Scientist: The binder, a nanobody, covers a surface of loops and helix on PhnH, a phosphonate C-P lyase system protein from Mycobacterium. Numbering runs sequentially along each chain, with no antibody scheme.

Target: MTALRPADSQQIFRAVLEALARPGTPMPLPSEPLRLLAPAITPIMALADSTTGVCVLERPGEHWADKIATATAAPIWPAEMARLVAAVRPVSADEVRGFTRGSAEAPQDAALVSFAVRDVEGGPRRWTLTGPGVRDTTTIAPQGMTVGFVAARAGVVAAYPGGIDVLLVTDDGRIVGLPRTTTITEEN

Starting binder: QVQLQESGGGLVQPGGSLRLSCAASGFTFSDVYMYWVRQAPEKGLEWVSTISRRGDIIYYADSVKGRFTVSRDNAKNTLYLQMNSLKPEDAAQYYCAKESYSPSSSSGAYRGQGTQVTVSS

Backbone model:
């Protein structure tokens, strides 16, 4: 059930890279893995290996951490230390502040965090995105993001090259990237 | 309220052994992954070991593999770390931490207060 086929893993990896290269532009995930996996799990499943600490923020009674551990041999780490995080439950602003942001000497140690969201349009708050990979500006309106996410993230990414990279993964299998270099302005 | 209390630290000579315990309360212990992490003076937190909910999946940092053994007793809500063949580089404050831990909790709920392990001749 849990292991990705190599072709699916490659397609997910490409979607992640493209989503981060073009912030705000939704990229499709391959459909086959989504029959068995929560969508926000798939980027982490595709990227994890035995050398990378993984954390899964999940609801009581869910066992996604077990499934990732079994499928990838990745060690399961605390949220504050993990380089790969899958968030398949609501995440508080304080949890966002706690993800590892790497250091100037090792910015690659920063977390990549995959958040489950219902959709990236039609939400109560509009996010205007600017920065590398964004032509002028682009907008999204996520459904299911915690209030206070944008402010919390802004603090986390303030001291470049440290920060976190974020993926928003929709219920229907699309992925949007918010790399640490993207500026987000939230409108109510 | 989540509480984690580490114990069992102390002073040992190189090559010696210690057994750390972590008493847990305020949550369903058997439903979560548990961790040992450590922090030496002037260093950041270092991951040491992870144990799954049922104790059937276990990971160790390369630096402790073969010398440390993590275990849990879900009936007693207790996590253990058996440390053998201790080296000076193992000297640190040792903490237990629980799965899905959030910094938004008090620092006690995030991980315990820790127990000191000192290794010297």
């Amino acid at each position: 059930m849990t292991a990705l086929r190599p072709a699916d893993s490659q397609q997910i990896f490409r979607a992640v890279l493209e989503a981060l290269a073009r912030p705000g532009t939704p990229m499709p995930l391959p459909s086959e893995p989504l029959r068995l996996l929560a969508p926000a799990i798939t980027p982490i499943m595709a990227l994890a290996d035995s050398t990378t600490g993984v954390c899964v923020l999940e609801r009581p009674g869910e066992h996604w951490a077990d499934k990732i551990a079994t499928a990838t041999a990745a060690p399961i780490w605390p949220a504050e230390m993990a380089r790969l995080v899958a968030a398949v439950r609501p995440v508080s602003a304080d949890e966002v502040r706690g993800f590892t942001r790497g250091s100037a000497e090792a910015p690659q140690d920063a977390a990549l965090v995959s958040f489950a969201v219902r959709d990236v349009e039609g939400g109560p708050r509009r996010w205007t995105l600017t920065g590398p990979g964004v032509r002028d500006t682009t907008t999204i309106a996520p459904q299911g993001m915690t209030v206070g996410f944008v402010a919390a993230r802004a603090g986390v990414v303030a001291a470049y090259p440290g920060g976190i990279d974020v993926l928003l993964v929709t219920d229907d299998g699309r992925i949007v990237g918010l790399p640490r270099t993207t500026t987000i302005t939230e409108e109510n | 309220q989540v509480q984690l209390q580490e114990s069992g630290g102390g002073l040992v000579q190189p090559g010696g052994s210690l057994r750390l315990s972590c008493a847990a309360s305020g949550f369903t212990f058997s439903d979560v992954y548990m961790y040992w992490v450590r922090q030496a003076p002037e260093k950041g937190l270092e991951w040491v070991s992870t144990i799954s909910r049922r104790g059937d999946i276990i990971y160790y940092a390369d630096s402790v593999k073969g010398r440390f053994t993590v275990s849990r007793d879900n009936a007693k809500n207790t996590l253990y770390l058996q440390m053998n063949s201790l080296k000076p580089e193992d000297a640190a404050q040792y903490y237990c931490a629980k799965e899905s831990y959030s910094p938004s909790s008090s620092s006690g709920a995030y991980r315990g207060q820790g127990t000191q392990v000192t290794v010297s001749s």

Colleague: Every structure and binding effect here is computed, not measured. The binder's Y35, V37, W47, T50 and Y59 cover the target's largely nonpolar stretch from A74 to M81, while its Y33, R53 and E99 face an acidic patch formed by target E58 and D66. Each trial mutates the reference, the best design so far.

Scientist: Would Y35F, in CDR1, strengthen the binder's grip?

Colleague: Yes, predicted binding strengthens, and this becomes the reference. Either ring rests against target I76, W77 and P78, so shedding the hydroxyl probably suits that greasy patch. Binder Y59 also loses its hydrogen bond to the target's A74 backbone.

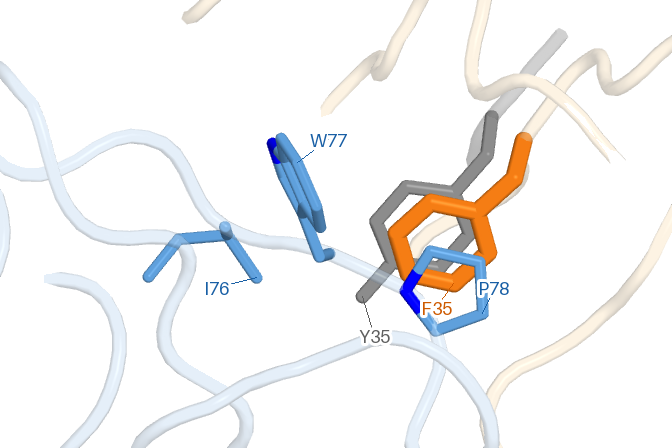
Y35F, with the old side chain gray, the new one orange, and target I76, W77 and P78 blue. Dashes in these pictures mark polar contacts in a single prediction; the discussion ignores those that don't recur across predictions.

Scientist: Is T50L with R53H, both in CDR2, bad news for binding?

Colleague: Yes, the prediction is far worse, with no reliable placement of the binder. In the reference, T50 touches target I76 and hydrogen-bonds to its backbone, while R53 forms salt bridges with target E58 and D66. This trial alone cannot apportion the blame.

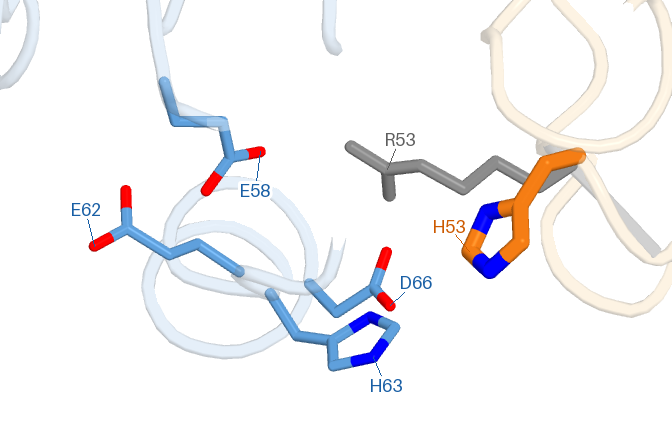
R53H, laid onto the earlier pose, near target E58, E62, H63 and D66.

Scientist: Could F35Y, with S100P in CDR3, cost some grip?

Colleague: Yes, the modelled grip loosens greatly, leaving no trustworthy pose. Tyrosine fits beside target I76, W77 and P78 in the starting design, so suspicion falls on proline. It may distort the backbone through which S100 hydrogen-bonds to target R89.

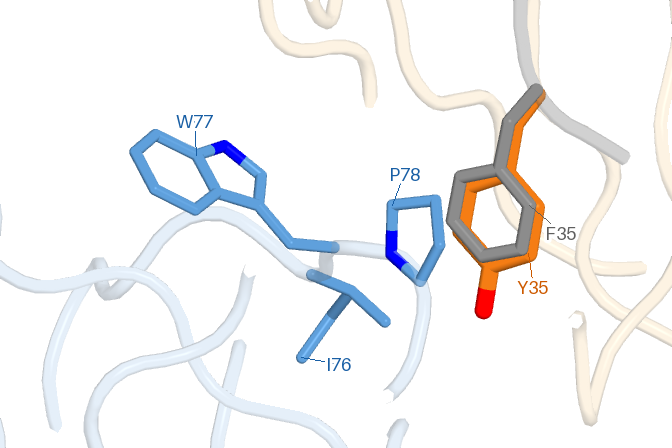
F35Y beside target I76, W77 and P78.

Scientist: Would R53K tighten the hold?

Colleague: No, predicted binding stays roughly where it is, and the reference keeps arginine. Lysine retains the salt bridge to target E58, loses the one to D66 and hydrogen-bonds to the E62 backbone, while other contacts come and go. Either positive side chain seems to suit this acidic patch.

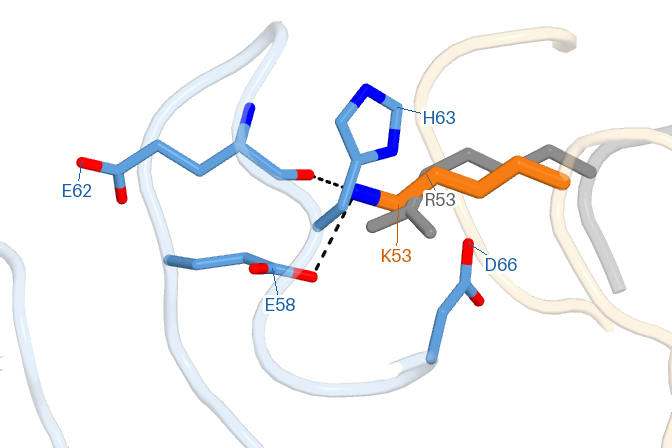
R53K among target E58, E62, H63 and D66.

Scientist: Is Y33F, in CDR1, bad news?

Colleague: Yes, computed binding weakens. The ring still lies against target A65, D66 and I76, but its hydrogen bond to D66 disappears. That bond probably matters, since binder Y59 regaining its link to target A74 does not compensate.

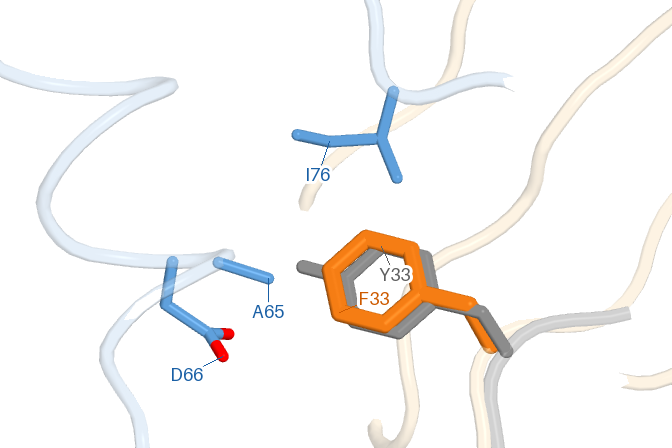
Y33F against target A65, D66 and I76.

Scientist: Could F35W with T50M loosen the grip?

Colleague: Yes, the predicted loss is large, and no dependable pose emerges. F35 and T50 both touch target I76, so larger side chains may crowd that loop.

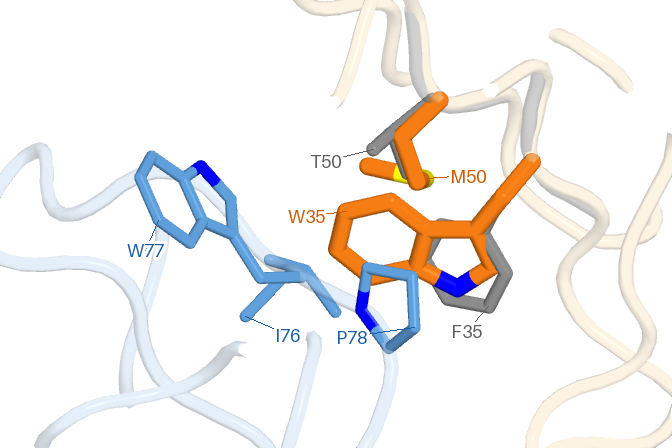
F35W and T50M, overlaid on the earlier pose, by target I76, W77 and P78.

Scientist: Would T50L alone strengthen binding?

Colleague: No, it is predicted to bind far worse, and it unsettles the pose even without R53H. Leucine is bulkier than threonine and has no hydroxyl to offer the target's I76 backbone. Either difference could be responsible.

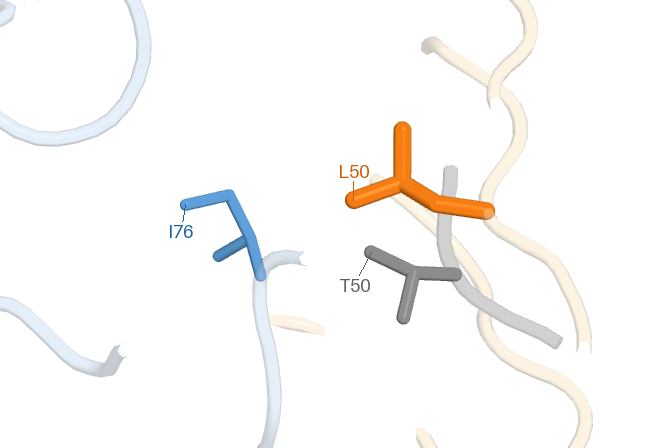
T50L next to target I76.

Scientist: Is I57L in CDR2, with P103S in CDR3, bad news?

Colleague: No, the prediction is good news, and both mutations enter the reference. I57 only grazes target D66, and L57 grazes D66 and A69. P103's backbone hydrogen bond to target S92 gives way to a serine with no consistent contact here. These contacts don't explain the gain, and neither mutation can claim it alone.

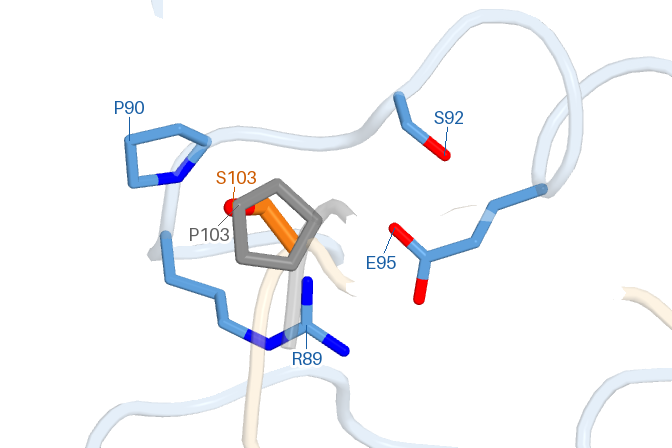
P103S near target R89, P90, S92 and E95.

Scientist: Could Y59M, in CDR2, cost the binder some of its hold?

Colleague: Yes, much of its predicted hold, and its placement becomes uncertain. Y59 leans on target P75. Aromatic rings often sit well against proline, which a flexible methionine may fail to imitate.

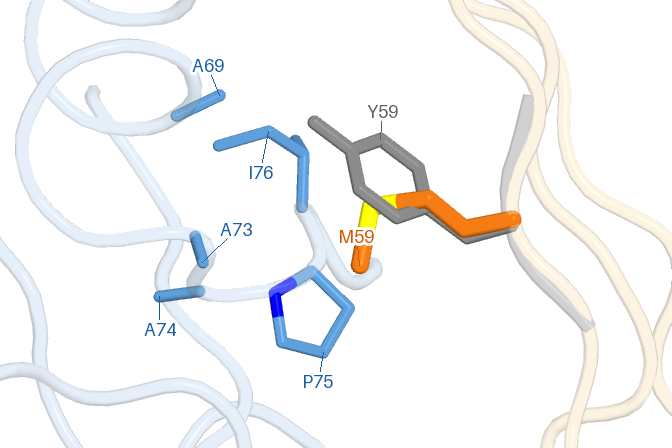
Y59M, laid onto the earlier pose, near target A69, A74, P75 and I76.

Scientist: Would Y33W, with E99Q in CDR3, strengthen the grip?

Colleague: Yes, modelled binding improves, and both are carried forward. Tryptophan keeps the packing against target A65, D66 and I76, and its ring NH can supply the hydrogen bond to D66. Glutamine replaces a negative charge near target E58 with a hydrogen bond to it, plausibly relieving repulsion. Meanwhile binder R53 leaves target E58 and E62 for H63. The two mutations' shares can't be separated.

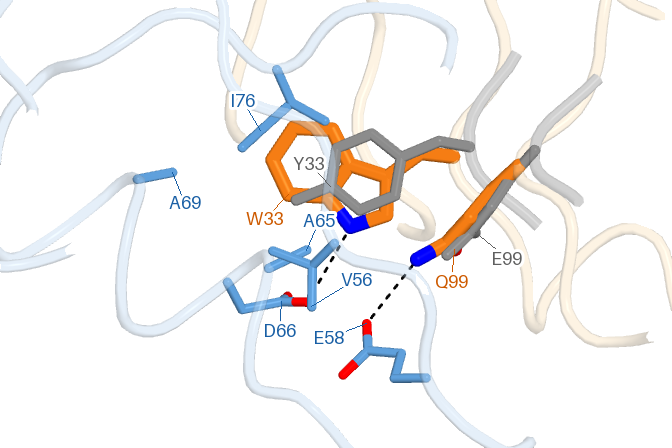
Y33W and E99Q with target E58, A65, D66 and I76.

Scientist: Does W33K with R53L spell trouble?

Colleague: Yes, expected binding falls sharply, with no credible pose. The pair removes the ring lying over target A65, D66 and I76, along with the arginine that engages H63 and D66. Lysine's positive charge apparently cannot make up for that.

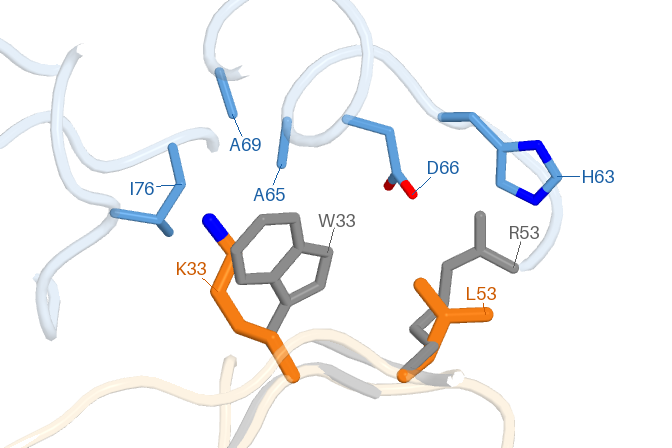
W33K and R53L, overlaid on the earlier pose, by target H63, A65, D66 and I76.

Scientist: Could T50M with S100N weaken the grip?

Colleague: Yes, severely in the prediction, which cannot place the binder with confidence. The reference bonds to target I76 through T50 and to R89 through the S100 backbone. Given T50L, losing threonine is the likelier cause, though S100N may contribute.

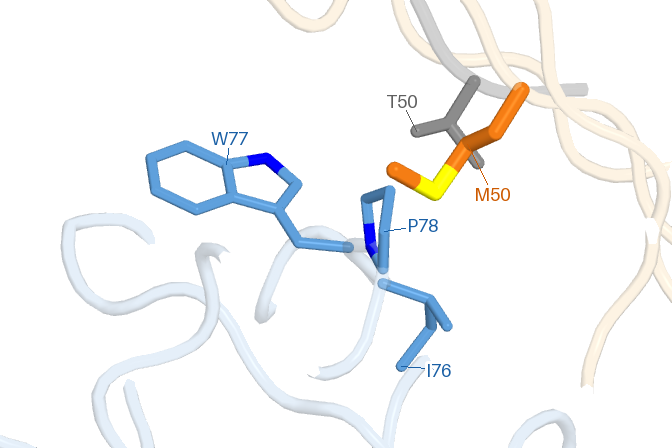
T50M beside target I76, W77 and P78.

Scientist: Would S104Q, in CDR3, improve binding?

Colleague: No, computed binding is about the same, and the reference stands. Serine's backbone hydrogen bond to target S92 goes and glutamine finds no lasting partner, which suggests that bond is dispensable.

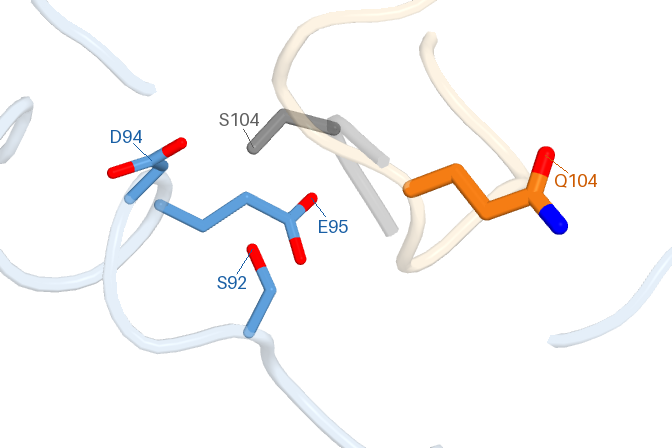
S104Q near target S92, D94 and E95.

Scientist: Is S100A with S107Y, also in CDR3, bad news?

Colleague: No, the prediction is neither good nor bad, and neither mutation is kept. Alanine preserves the backbone hydrogen bond to target R89, so the serine hydroxyl seems unnecessary. Binder position 107 makes no stable contact with the target either way.

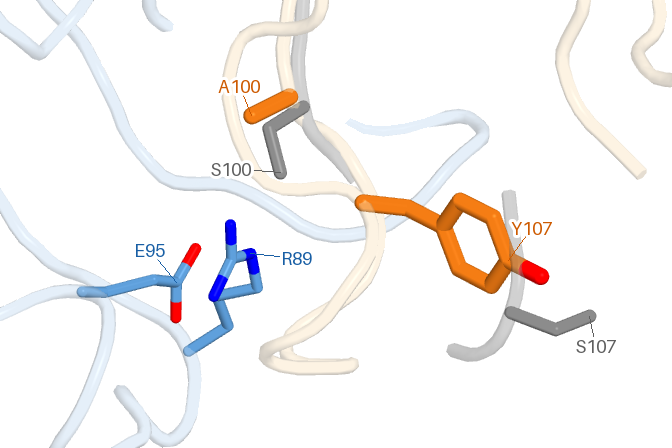
S100A and S107Y with target R89 and E95.

Scientist: Could Y59V, with S102F in CDR3, cost some grip?

Colleague: Yes, the predicted grip loosens. Valine hardly reaches target P75, where tyrosine rests. F102 meets target E95 but gives up serine's backbone hydrogen bond to R89, and binder Y101 comes away from target E58 and R59. Any of these losses could matter.

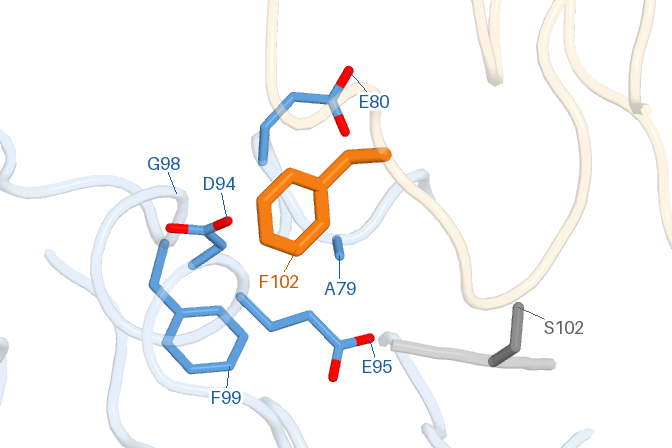
S102F, with the old binder laid onto the new pose, near target D94, E95, G98 and F99.

Scientist: Would F35L with S104H strengthen the hold?

Colleague: No, modelled binding is far weaker. Leucine still touches target W77 and P78 but misses I76. H104 loses the backbone bond to target S92, and binder Y101 leaves target R59. Since S104Q sheds the same bond harmlessly, the missing ring at 35 is the stronger suspect, though it isn't isolated.

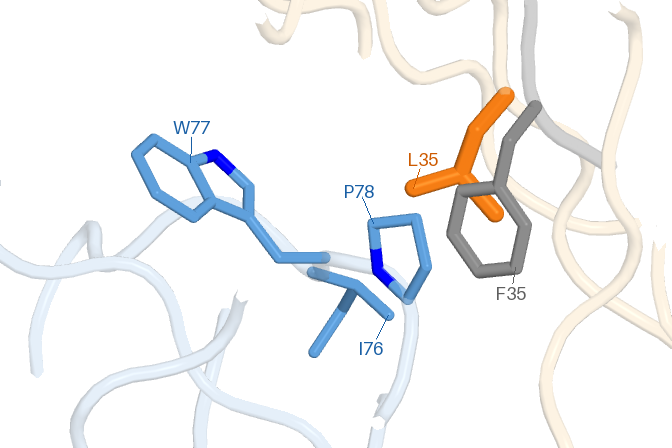
F35L against target I76, W77 and P78.

Scientist: Which design comes out best overall?

Colleague: The one carrying Y33W, Y35F, I57L, E99Q and P103S. Its predicted binding is far better than the starting design's, with a confidently modelled interface.

Final binder: QVQLQESGGGLVQPGGSLRLSCAASGFTFSDVWMFWVRQAPEKGLEWVSTISRRGDLIYYADSVKGRFTVSRDNAKNTLYLQMNSLKPEDAAQYYCAKQSYSSSSSSGAYRGQGTQVTVSS

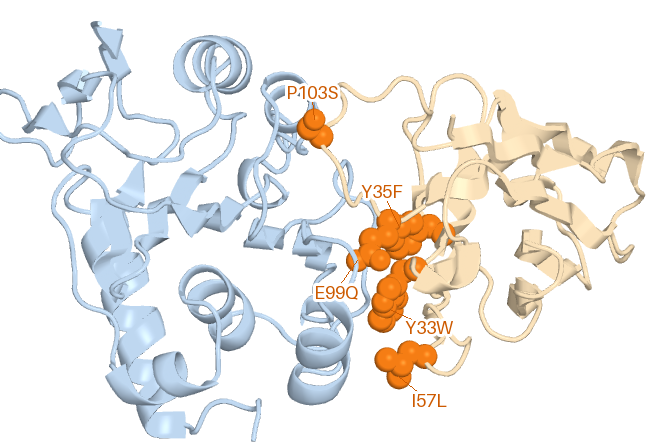
The whole final complex, target pale blue and binder pale orange, with side chains that differ from the start as orange spheres.

Scientist: So what does this target want from a binder?

Colleague: Over the target's P75 to M81 loop, the predictions favor close nonpolar packing: phenylalanine at binder position 35, tyrosine at 59, and a small threonine at 50 bonding to the target's I76 backbone. Binder V37 and W47 complete that surface, though no trial varies them.

At the acidic patch, they favor an aromatic at binder position 33 that can donate a hydrogen bond to target D66, a positive residue at 53, and probably a neutral amide at 99. Binder residues 100 to 102 hold target R89 through their backbone, with Y101 lying against target E58, R59 and P60. Binder positions 104 and 107 look more forgiving.

The predictions argue against bulk at binder position 50, proline at 100, losing the hydrogen-bond donor at 33, and giving up the ring at 59 or, probably, at 35.